Q: The target is a glyoxalase/bleomycin resistance/dioxygenase family protein from Bacteroidota: MEFDRTGIILYTSEYKKCVEFYRNIIGLTKMFETENLTCFKFGGSYLMVELADEYRGTETESDRIKTCLRMNVPNVKELADKLTEKNVEVDYQEHSWGTIAKFFDPDGNLCAFRDSDTFEKQIIK
The starting binder, a nanobody and our first baseline, is: QVQLVESGGGLVQAGGSLRLSCAASGSVSVFRSAGWYRQAPGKQRELVAAINRRGSIKYADSVKGRFTLSRDNAKNTVYLQMNSLKPEDTAVYYCNVKGLKEYWGQGTQVTVSS

Modelled complex:
């Protein structure tokens, strides 16, 4: 399987500081930006810095999800259905901005498929 | 879909014991945390005990030394062993599992008579 793009999301409560760090200190070029999310070019892939929600319920710093591995594909539903057939729990979401399917690898690393078409429309031209 | 089925609640005299079970059904193979909350009438829902993915367990101060949380990975089931029960433990007990989403059981009543 080949992906149209790959990337990583960093979920952070230090949004402005992290965006400044990657833009000014590391020197990454912005691909696009929304109110609470900045996406950077990251070699052949992308790095998204996203403002995280506050802690909830039993969530602690040690069990908080801080990253997501992203894989851009033409058809998110098709791949989500294949994962479900293999007994992988999938959180399939259709939003006005795009379609995603979230899942864990066996070690609890968060992963997601993202539809390429709506992602490409976000890119600054 | 993930569904949580609680069992093991009921009426017990003070000083007695109960064991709660929560079985997860569906495609859940990975979780971030699992455990129990409780809610007494007129009070907010509060943490009782939770276990994270690394096996670390957190207990509410009010139940430490009396309650023991455990998990059977083969059955996708968490257990809460409740010993030395007190009338103030009377509440509806809710199973809680955090995976990709947060899941709650329907609750099981525990009543401790004096």
Where on the target does it sit?

A: On loops around the target's T58, E59 and I65, on its N87–D91 stretch, and on the strands around F104. The surface mixes acids (E59, E89, D91) with greasy patches such as F104. The binder meets it with CDR1 (S27, V30, R32), CDR2 (R53) and CDR3 (K98, L100, K101, Y103). Residues are numbered sequentially along each chain. Every structure and every verdict on binding here is computed; nothing was measured in a laboratory.

Q: Would you expect S27->R + R32->K + L100->I to help this binder engage the target?

A: No, engagement is predicted to be roughly unaffected, so the baseline stays. In CDR1, S27 only touches the target's E89, whereas R27 also reaches T84, N87 and V88 and hydrogen-bonds to N87. R32 has a salt bridge with E59 that K32 loses, keeping only F104. In CDR3, I100 keeps all of L100's neighbours. The modelled pose shifts, and the gain at 27 may offset the loss at 32.

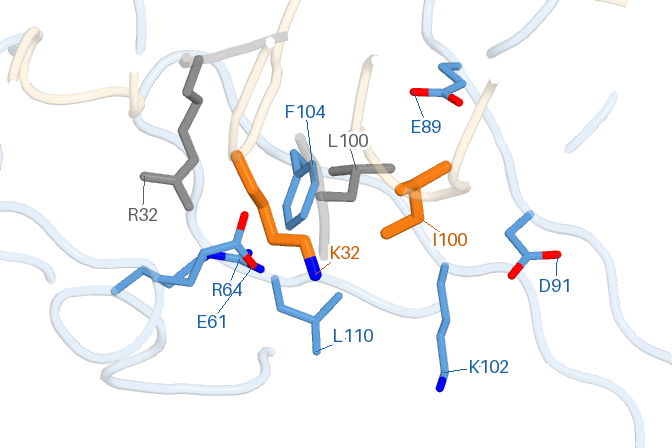
S27->R + R32->K + L100->I: positions 32 and 100, old side chains gray, new ones orange, and target residues including E89, D91 and F104 blue. Dashes in these pictures mark polar contacts in a single prediction; the discussion ignores those that don't recur across predictions.

Q: Is binding impaired by R32->H + Y103->Q?

A: Yes, it is predicted to be impaired, and the baseline stands. R32 in CDR1 pairs with the target's E59 and lies against I65 and F104; Y103 in CDR3 hydrogen-bonds to E89. The mutant's pose is too uncertain to read new contacts. Histidine is smaller than arginine and mostly uncharged, so it may pair less well with E59.

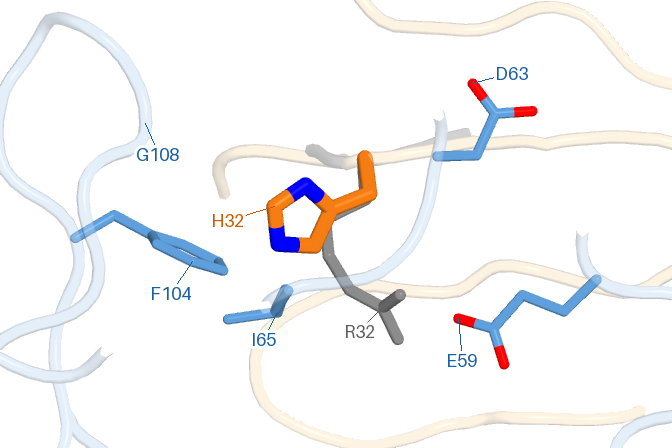
R32->H, with the target's E59, D63, I65 and F104.

Q: Weaker or stronger: the binder with S27->I + G99->N + L100->Y?

A: Much weaker, by prediction; the baseline is kept. L100, in CDR3, is the binder's broadest contact, touching the target's E89, V90, D91, K102, F103 and F104. Its neighbour G99 only grazes F104, and S27 rests on E89. No trustworthy pose shows where the new side chains go. Tyrosine is bulkier than leucine and may not fit the same space.

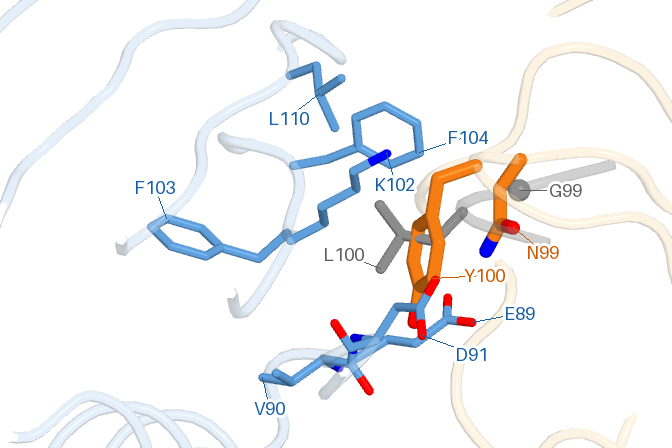
L100->Y and G99->N laid onto the earlier design's pose, with the target's E89, D91 and F104.

Q: Were the binder to carry R53->Y + K98->I + L100->Y, how would it fare against the target relative to the baseline?

A: Likely much worse than the baseline, which remains in place. R53 in CDR2 hydrogen-bonds to the backbone of the target's P106 and touches D107 and G108. K98 in CDR3 lies on T58, and L100 covers the E89–D91 and K102–F104 stretches. The mutant's own contacts can't be read reliably. Two positive charges vanish beside an acidic surface, which may contribute, but the three substitutions can't be separated.

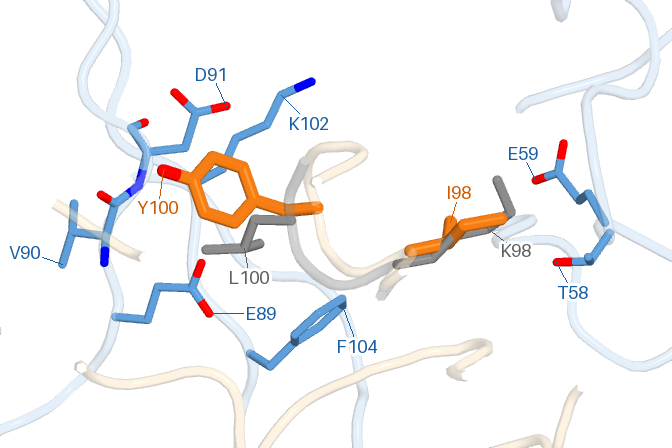
K98->I and L100->Y laid onto the earlier design's pose, with the target's T58, E59, E89 and F104.

Q: Would you expect S27->Y + A50->E + K98->G to help this binder engage the target?

A: No, it is expected to hinder engagement, so nothing is carried forward. S27 touches the target's E89 and K98 touches T58, while A50 in CDR2 has no lasting contact. The new arrangement is not predicted with confidence. Swapping a lysine for glycine and adding a glutamate makes the binder more negative, which may suit an acidic site poorly.

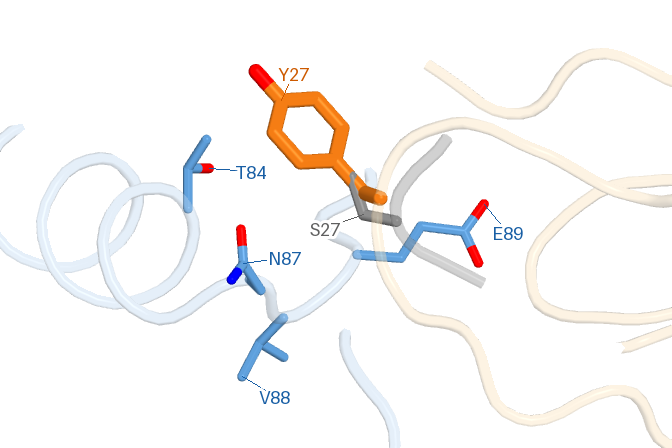
S27->Y, with the target's T84, N87, V88 and E89.

Q: Is binding impaired by R32->W + R53->Y + R54->Y?

A: Yes, impaired, according to the predictions; the baseline holds. R32 pairs with the target's E59, and R53 hydrogen-bonds to P106's backbone. R54, also in CDR2, has no steady partner yet. The mutant's pose is unclear, but three positive charges are gone, and aromatic rings can't replace a salt bridge to E59.

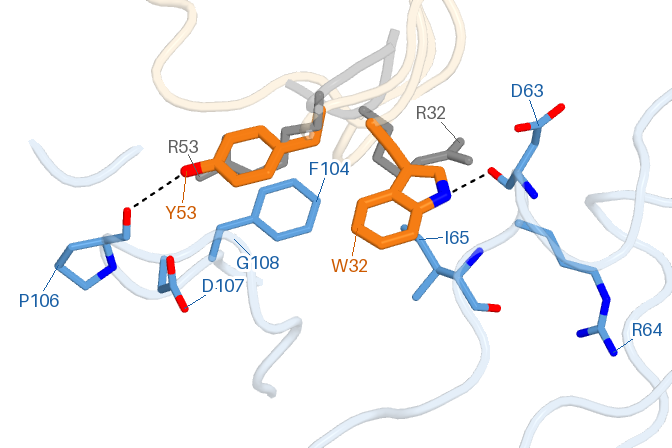
R32->W and R53->Y, with the target's D63, I65, F104 and D107.

Q: Weaker or stronger: the binder with S33->I + K101->L?

A: Stronger, by prediction, and this mutant becomes the baseline. S33 in CDR1 scarcely meets the target's D63; I33 lies against T58, E59 and D63. In CDR3, L101 still touches D91 but gives up K101's salt bridge to it. Q1 and V28 gain contacts at E89, while R53 loses its hydrogen bond to P106's backbone. The larger greasy surface at 33 may outweigh the lost charge pair, though the two substitutions came together.

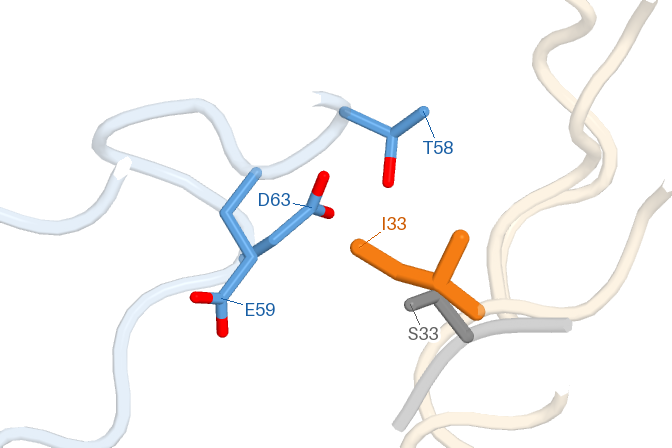
S33->I, with the target's T58, E59 and D63.

Q: Were the binder to carry V28->I + K98->L + G99->V, how would it fare against the target relative to the baseline?

A: Likely better than the baseline, so all three are carried forward. In CDR3, L98 settles on the target's E59 and V99 on E89, where K98 and G99 made only passing contact. In CDR1, V28's backbone hydrogen bonds to N87 and E89 disappear with I28, and S29 lets go of E89, while S27 gains a hydrogen bond to N87. The added aliphatic surface in CDR3 may help, but contacts are both won and lost.

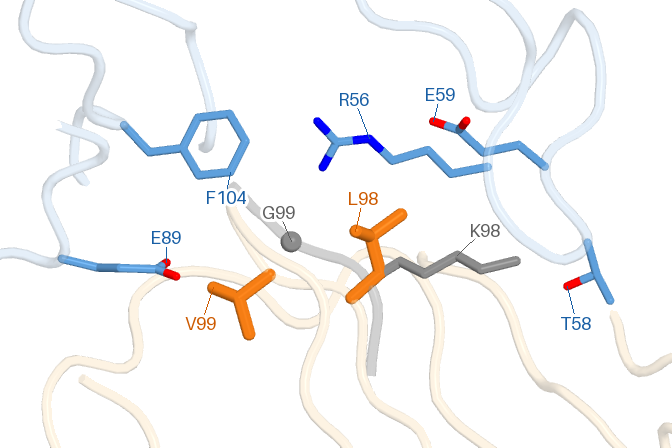
K98->L and G99->V, with the target's R56, T58, E59, E89 and F104.

Q: Would you expect I33->L + V99->G + L101->K to help this binder engage the target?

A: No, it is predicted to hinder engagement, and the baseline is unchanged. L33 touches the target's T58 and E59, where I33 touches E59 alone. G99 gives up V99's firm contact with E89. K101 regains a salt bridge with D91 but loses L101's backbone hydrogen bond to E89. V2 and R54 even gain contacts, so the contact changes don't clearly explain the result.

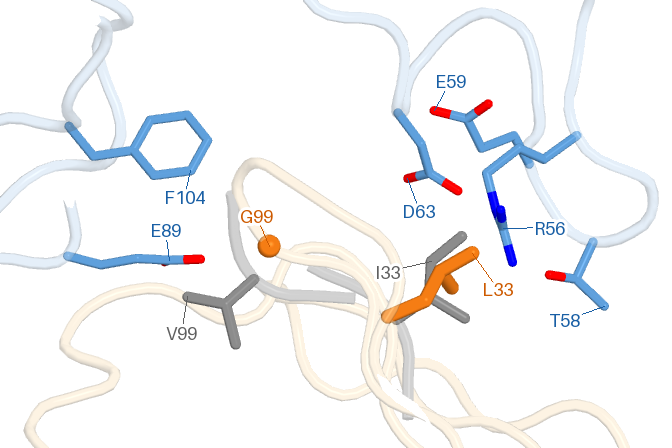
I33->L and V99->G, with the target's T58, E59, D63, E89 and F104.

Q: Is binding impaired by A34->M + V99->G?

A: Not at all; it's predicted to be greatly enhanced, and this mutant is the new baseline. A34, in CDR1, meets nothing on the target, and neither does M34. G99 drops V99's contact with E89 and merely brushes F104. Elsewhere V2 reaches E89 and I28's backbone pairs with N87, while S27 leaves N87. Those contacts don't account for so large a gain; the bigger methionine may steady CDR1 from inside the binder, but neither substitution was tested alone.

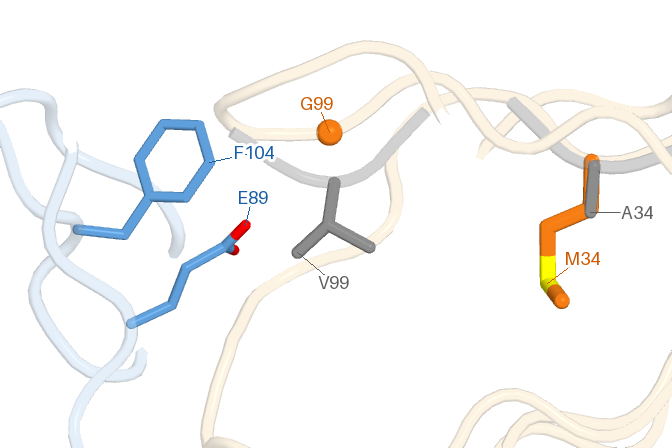
V99->G and A34->M, with the target's E89 and F104.

Q: Weaker or stronger: the binder with S27->I + R32->K?

A: Weaker, by prediction, so the baseline stays. I27 touches the target's E89 just as S27 does. K32 keeps the salt bridge with E59 and the contact with I65, but loses R32's hydrogen bond to D63's backbone. V2 also leaves E89. Lysine has fewer hydrogen-bonding groups than arginine, which may explain part of the loss.

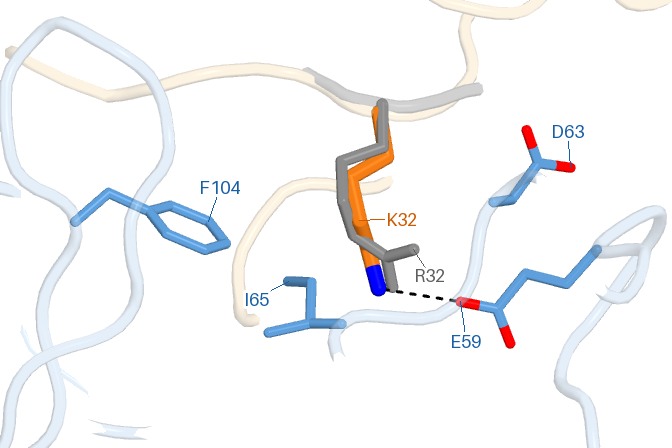
R32->K, with the target's E59, D63, I65 and F104.

Q: Were the binder to carry G26->N + S29->Q + R32->F, how would it fare against the target relative to the baseline?

A: Likely much worse than the baseline, which is retained. All three sit in CDR1. G26's backbone hydrogen bond to the target's N87 is replaced by one from N26's side chain to N87's backbone. Q29 loses S29's hydrogen bond to E89. F32 gains greasy contact with I65 and F104 but can't form R32's salt bridge with E59. The pose shifts too, and the lost charge pair may be costly.

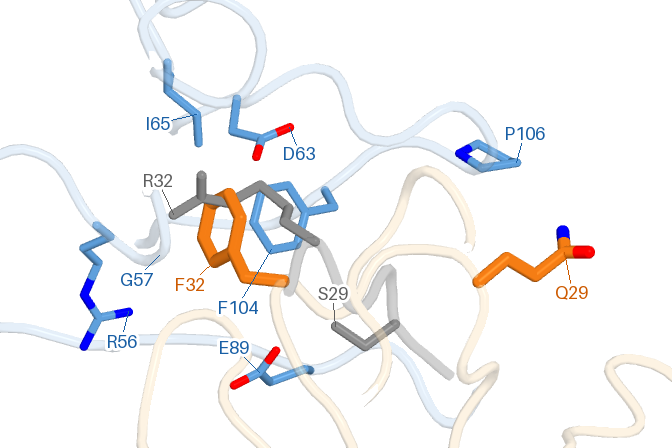
R32->F and S29->Q, with the target's R56, I65, E89, F104 and P106.

Q: Would you expect S29->N + I33->R + R54->H to help this binder engage the target?

A: No, it is expected to hinder engagement; the baseline survives. N29 swaps S29's hydrogen bond to E89 for ones to the backbones of the target's E89 and F104. R33 forms a salt bridge with D63, but H54 loses the one R54 made there, along with a hydrogen bond to S62. So the charge pair may merely have moved, at the price of I33's greasy contact.

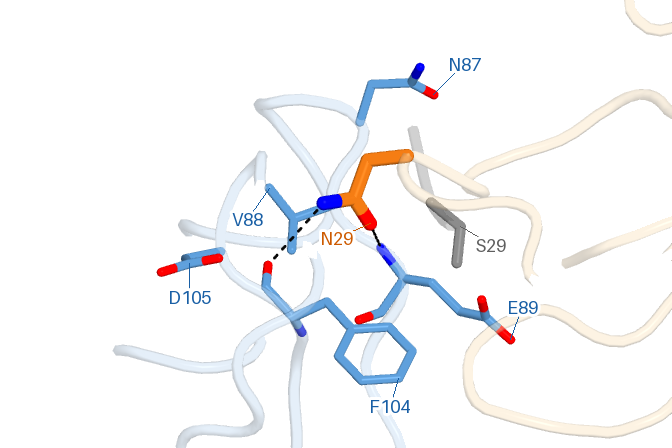
S29->N, with the target's N87, V88, E89, F104 and D105.

Q: Is binding impaired by I33->Y + R53->Y?

A: Yes, predicted to be badly impaired, and neither is kept. Y33 touches the target's T58 but loses I33's contacts with E59 and D63. Y53 gives up R53's hydrogen bond to D107's backbone and only grazes D63. New backbone hydrogen bonds to E89 from S27, L100 and L101 don't rescue the prediction. Tyrosine's bulk may suit position 33 poorly, though the two effects are entangled.

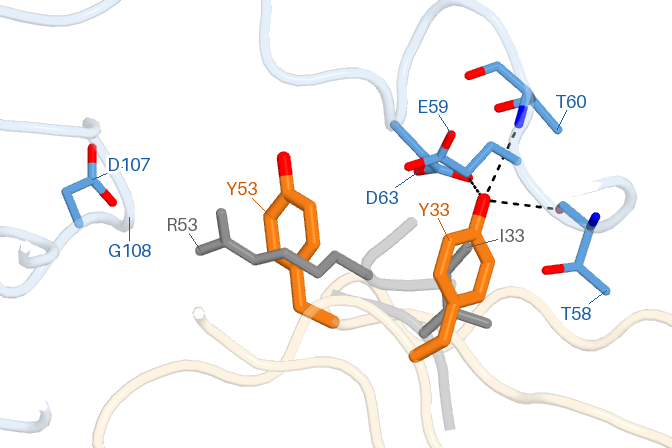
I33->Y and R53->Y, with the target's T58, E59, D63, D107 and G108.

Q: Weaker or stronger: the binder with R32->N + L100->Y?

A: Much weaker, by prediction; the baseline remains. R32 holds the target's E59 through a salt bridge and D63 through its backbone, and L100 spans E89 to F104. The mutant has no dependable pose to inspect. Asparagine is uncharged, so that salt bridge can't form.

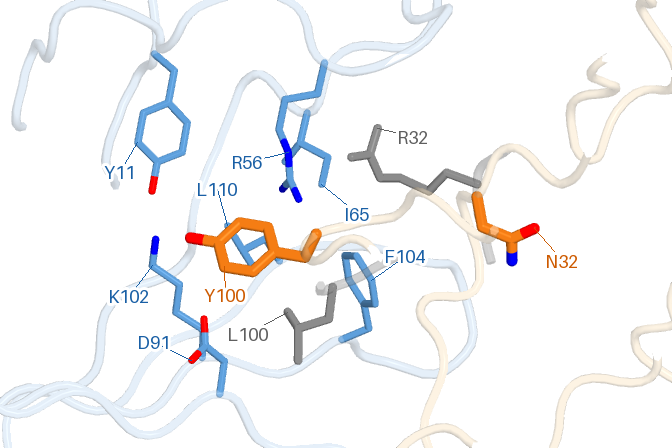
L100->Y and R32->N laid onto the earlier design's pose, with the target's R56, I65, D91 and F104.

Q: Were the binder to carry G26->Y + R32->N + L100->A, how would it fare against the target relative to the baseline?

A: Likely much worse than the baseline, which is left as it was. G26's backbone bonds to the target's N87, R32 pairs with E59, and L100 fills the greasy contact around F103 and F104. The new contacts are unresolved. Alanine is much smaller than leucine and probably covers less of that surface, while N32 again lacks the charge.

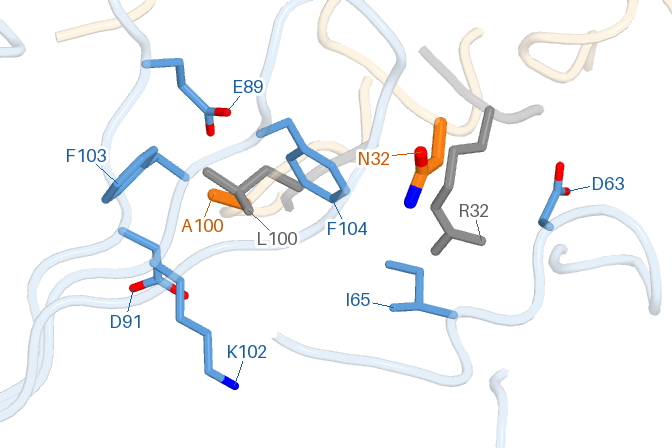
L100->A and R32->N, with the target's D63, I65, E89, D91 and F104.

Q: Would you expect G26->L + Y103->E to help this binder engage the target?

A: No, it is predicted to hinder engagement severely, so the baseline is not replaced. G26's backbone hydrogen-bonds to the target's N87, and Y103 both touches and hydrogen-bonds to E89. The mutant's pose is not reliable enough to show what follows. E103 would put a negative charge near the negative E89, a likely source of repulsion.

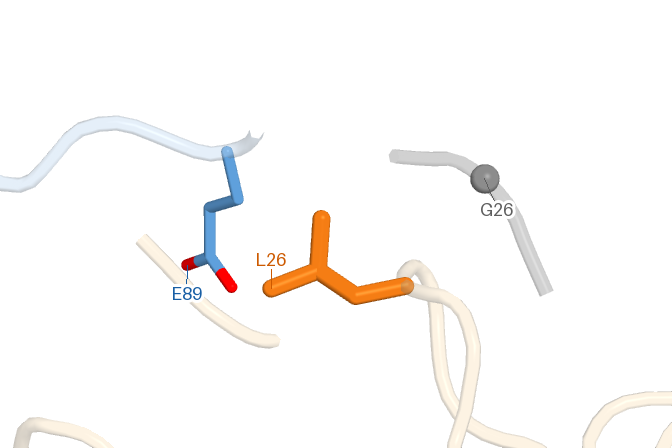
G26->L, with the target's E89.

Q: Which design comes out on top?

A: The mutant that brought in A34->M and V99->G. Relative to the start it carries V28->I, S33->I, A34->M, K98->L and K101->L, with glycine back at 99, and it is predicted to bind far better. Its sequence is: QVQLVESGGGLVQAGGSLRLSCAASGSISVFRIMGWYRQAPGKQRELVAAINRRGSIKYADSVKGRFTLSRDNAKNTVYLQMNSLKPEDTAVYYCNVLGLLEYWGQGTQVTVSS

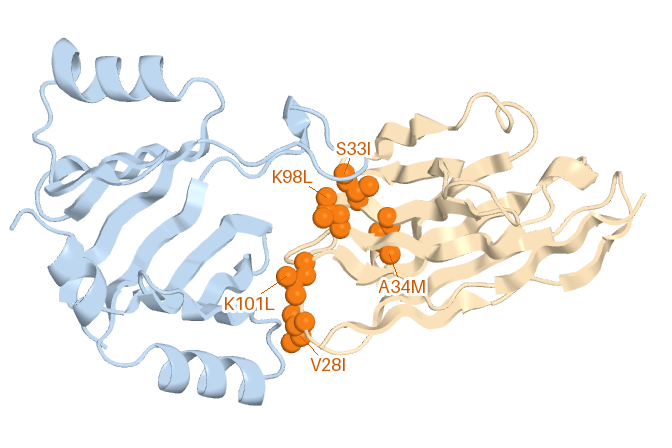
The whole final complex, target pale blue and binder pale orange, with the side chains that differ from the start as orange spheres.

Q: What does this target want from a binder?

A: The predictions favor a positive CDR1 and CDR2 around a greasy core. Keep arginine at 32, facing the target's E59 and D63: lysine came out even in one combination and worse in another, while histidine, tryptophan, phenylalanine and asparagine all appeared in losing mutants. Arginines at 53 and 54 also look worth keeping, for D107's backbone and for S62 and D63.

Position 100 wants a mid-sized aliphatic side chain against E89–D91 and K102–F104. Leucine serves, isoleucine was tolerated, and mutants with tyrosine or alanine fared much worse. Isoleucine at 33 is favored over the leucine, arginine and tyrosine tried there. Leucines at 98 and 101 belong to the best design, though isoleucine or glycine at 98 appeared in losing mutants.

Keep glycine at 26, small serine at 29, and tyrosine at 103 near E89. At 27, serine is a safe choice; arginine was tolerated, but isoleucine and tyrosine came with losses. Avoid adding negative charge near the target's acids. Methionine at 34 is promising despite touching nothing. Since every mutant combined substitutions, these are leanings for each position, not proven single effects.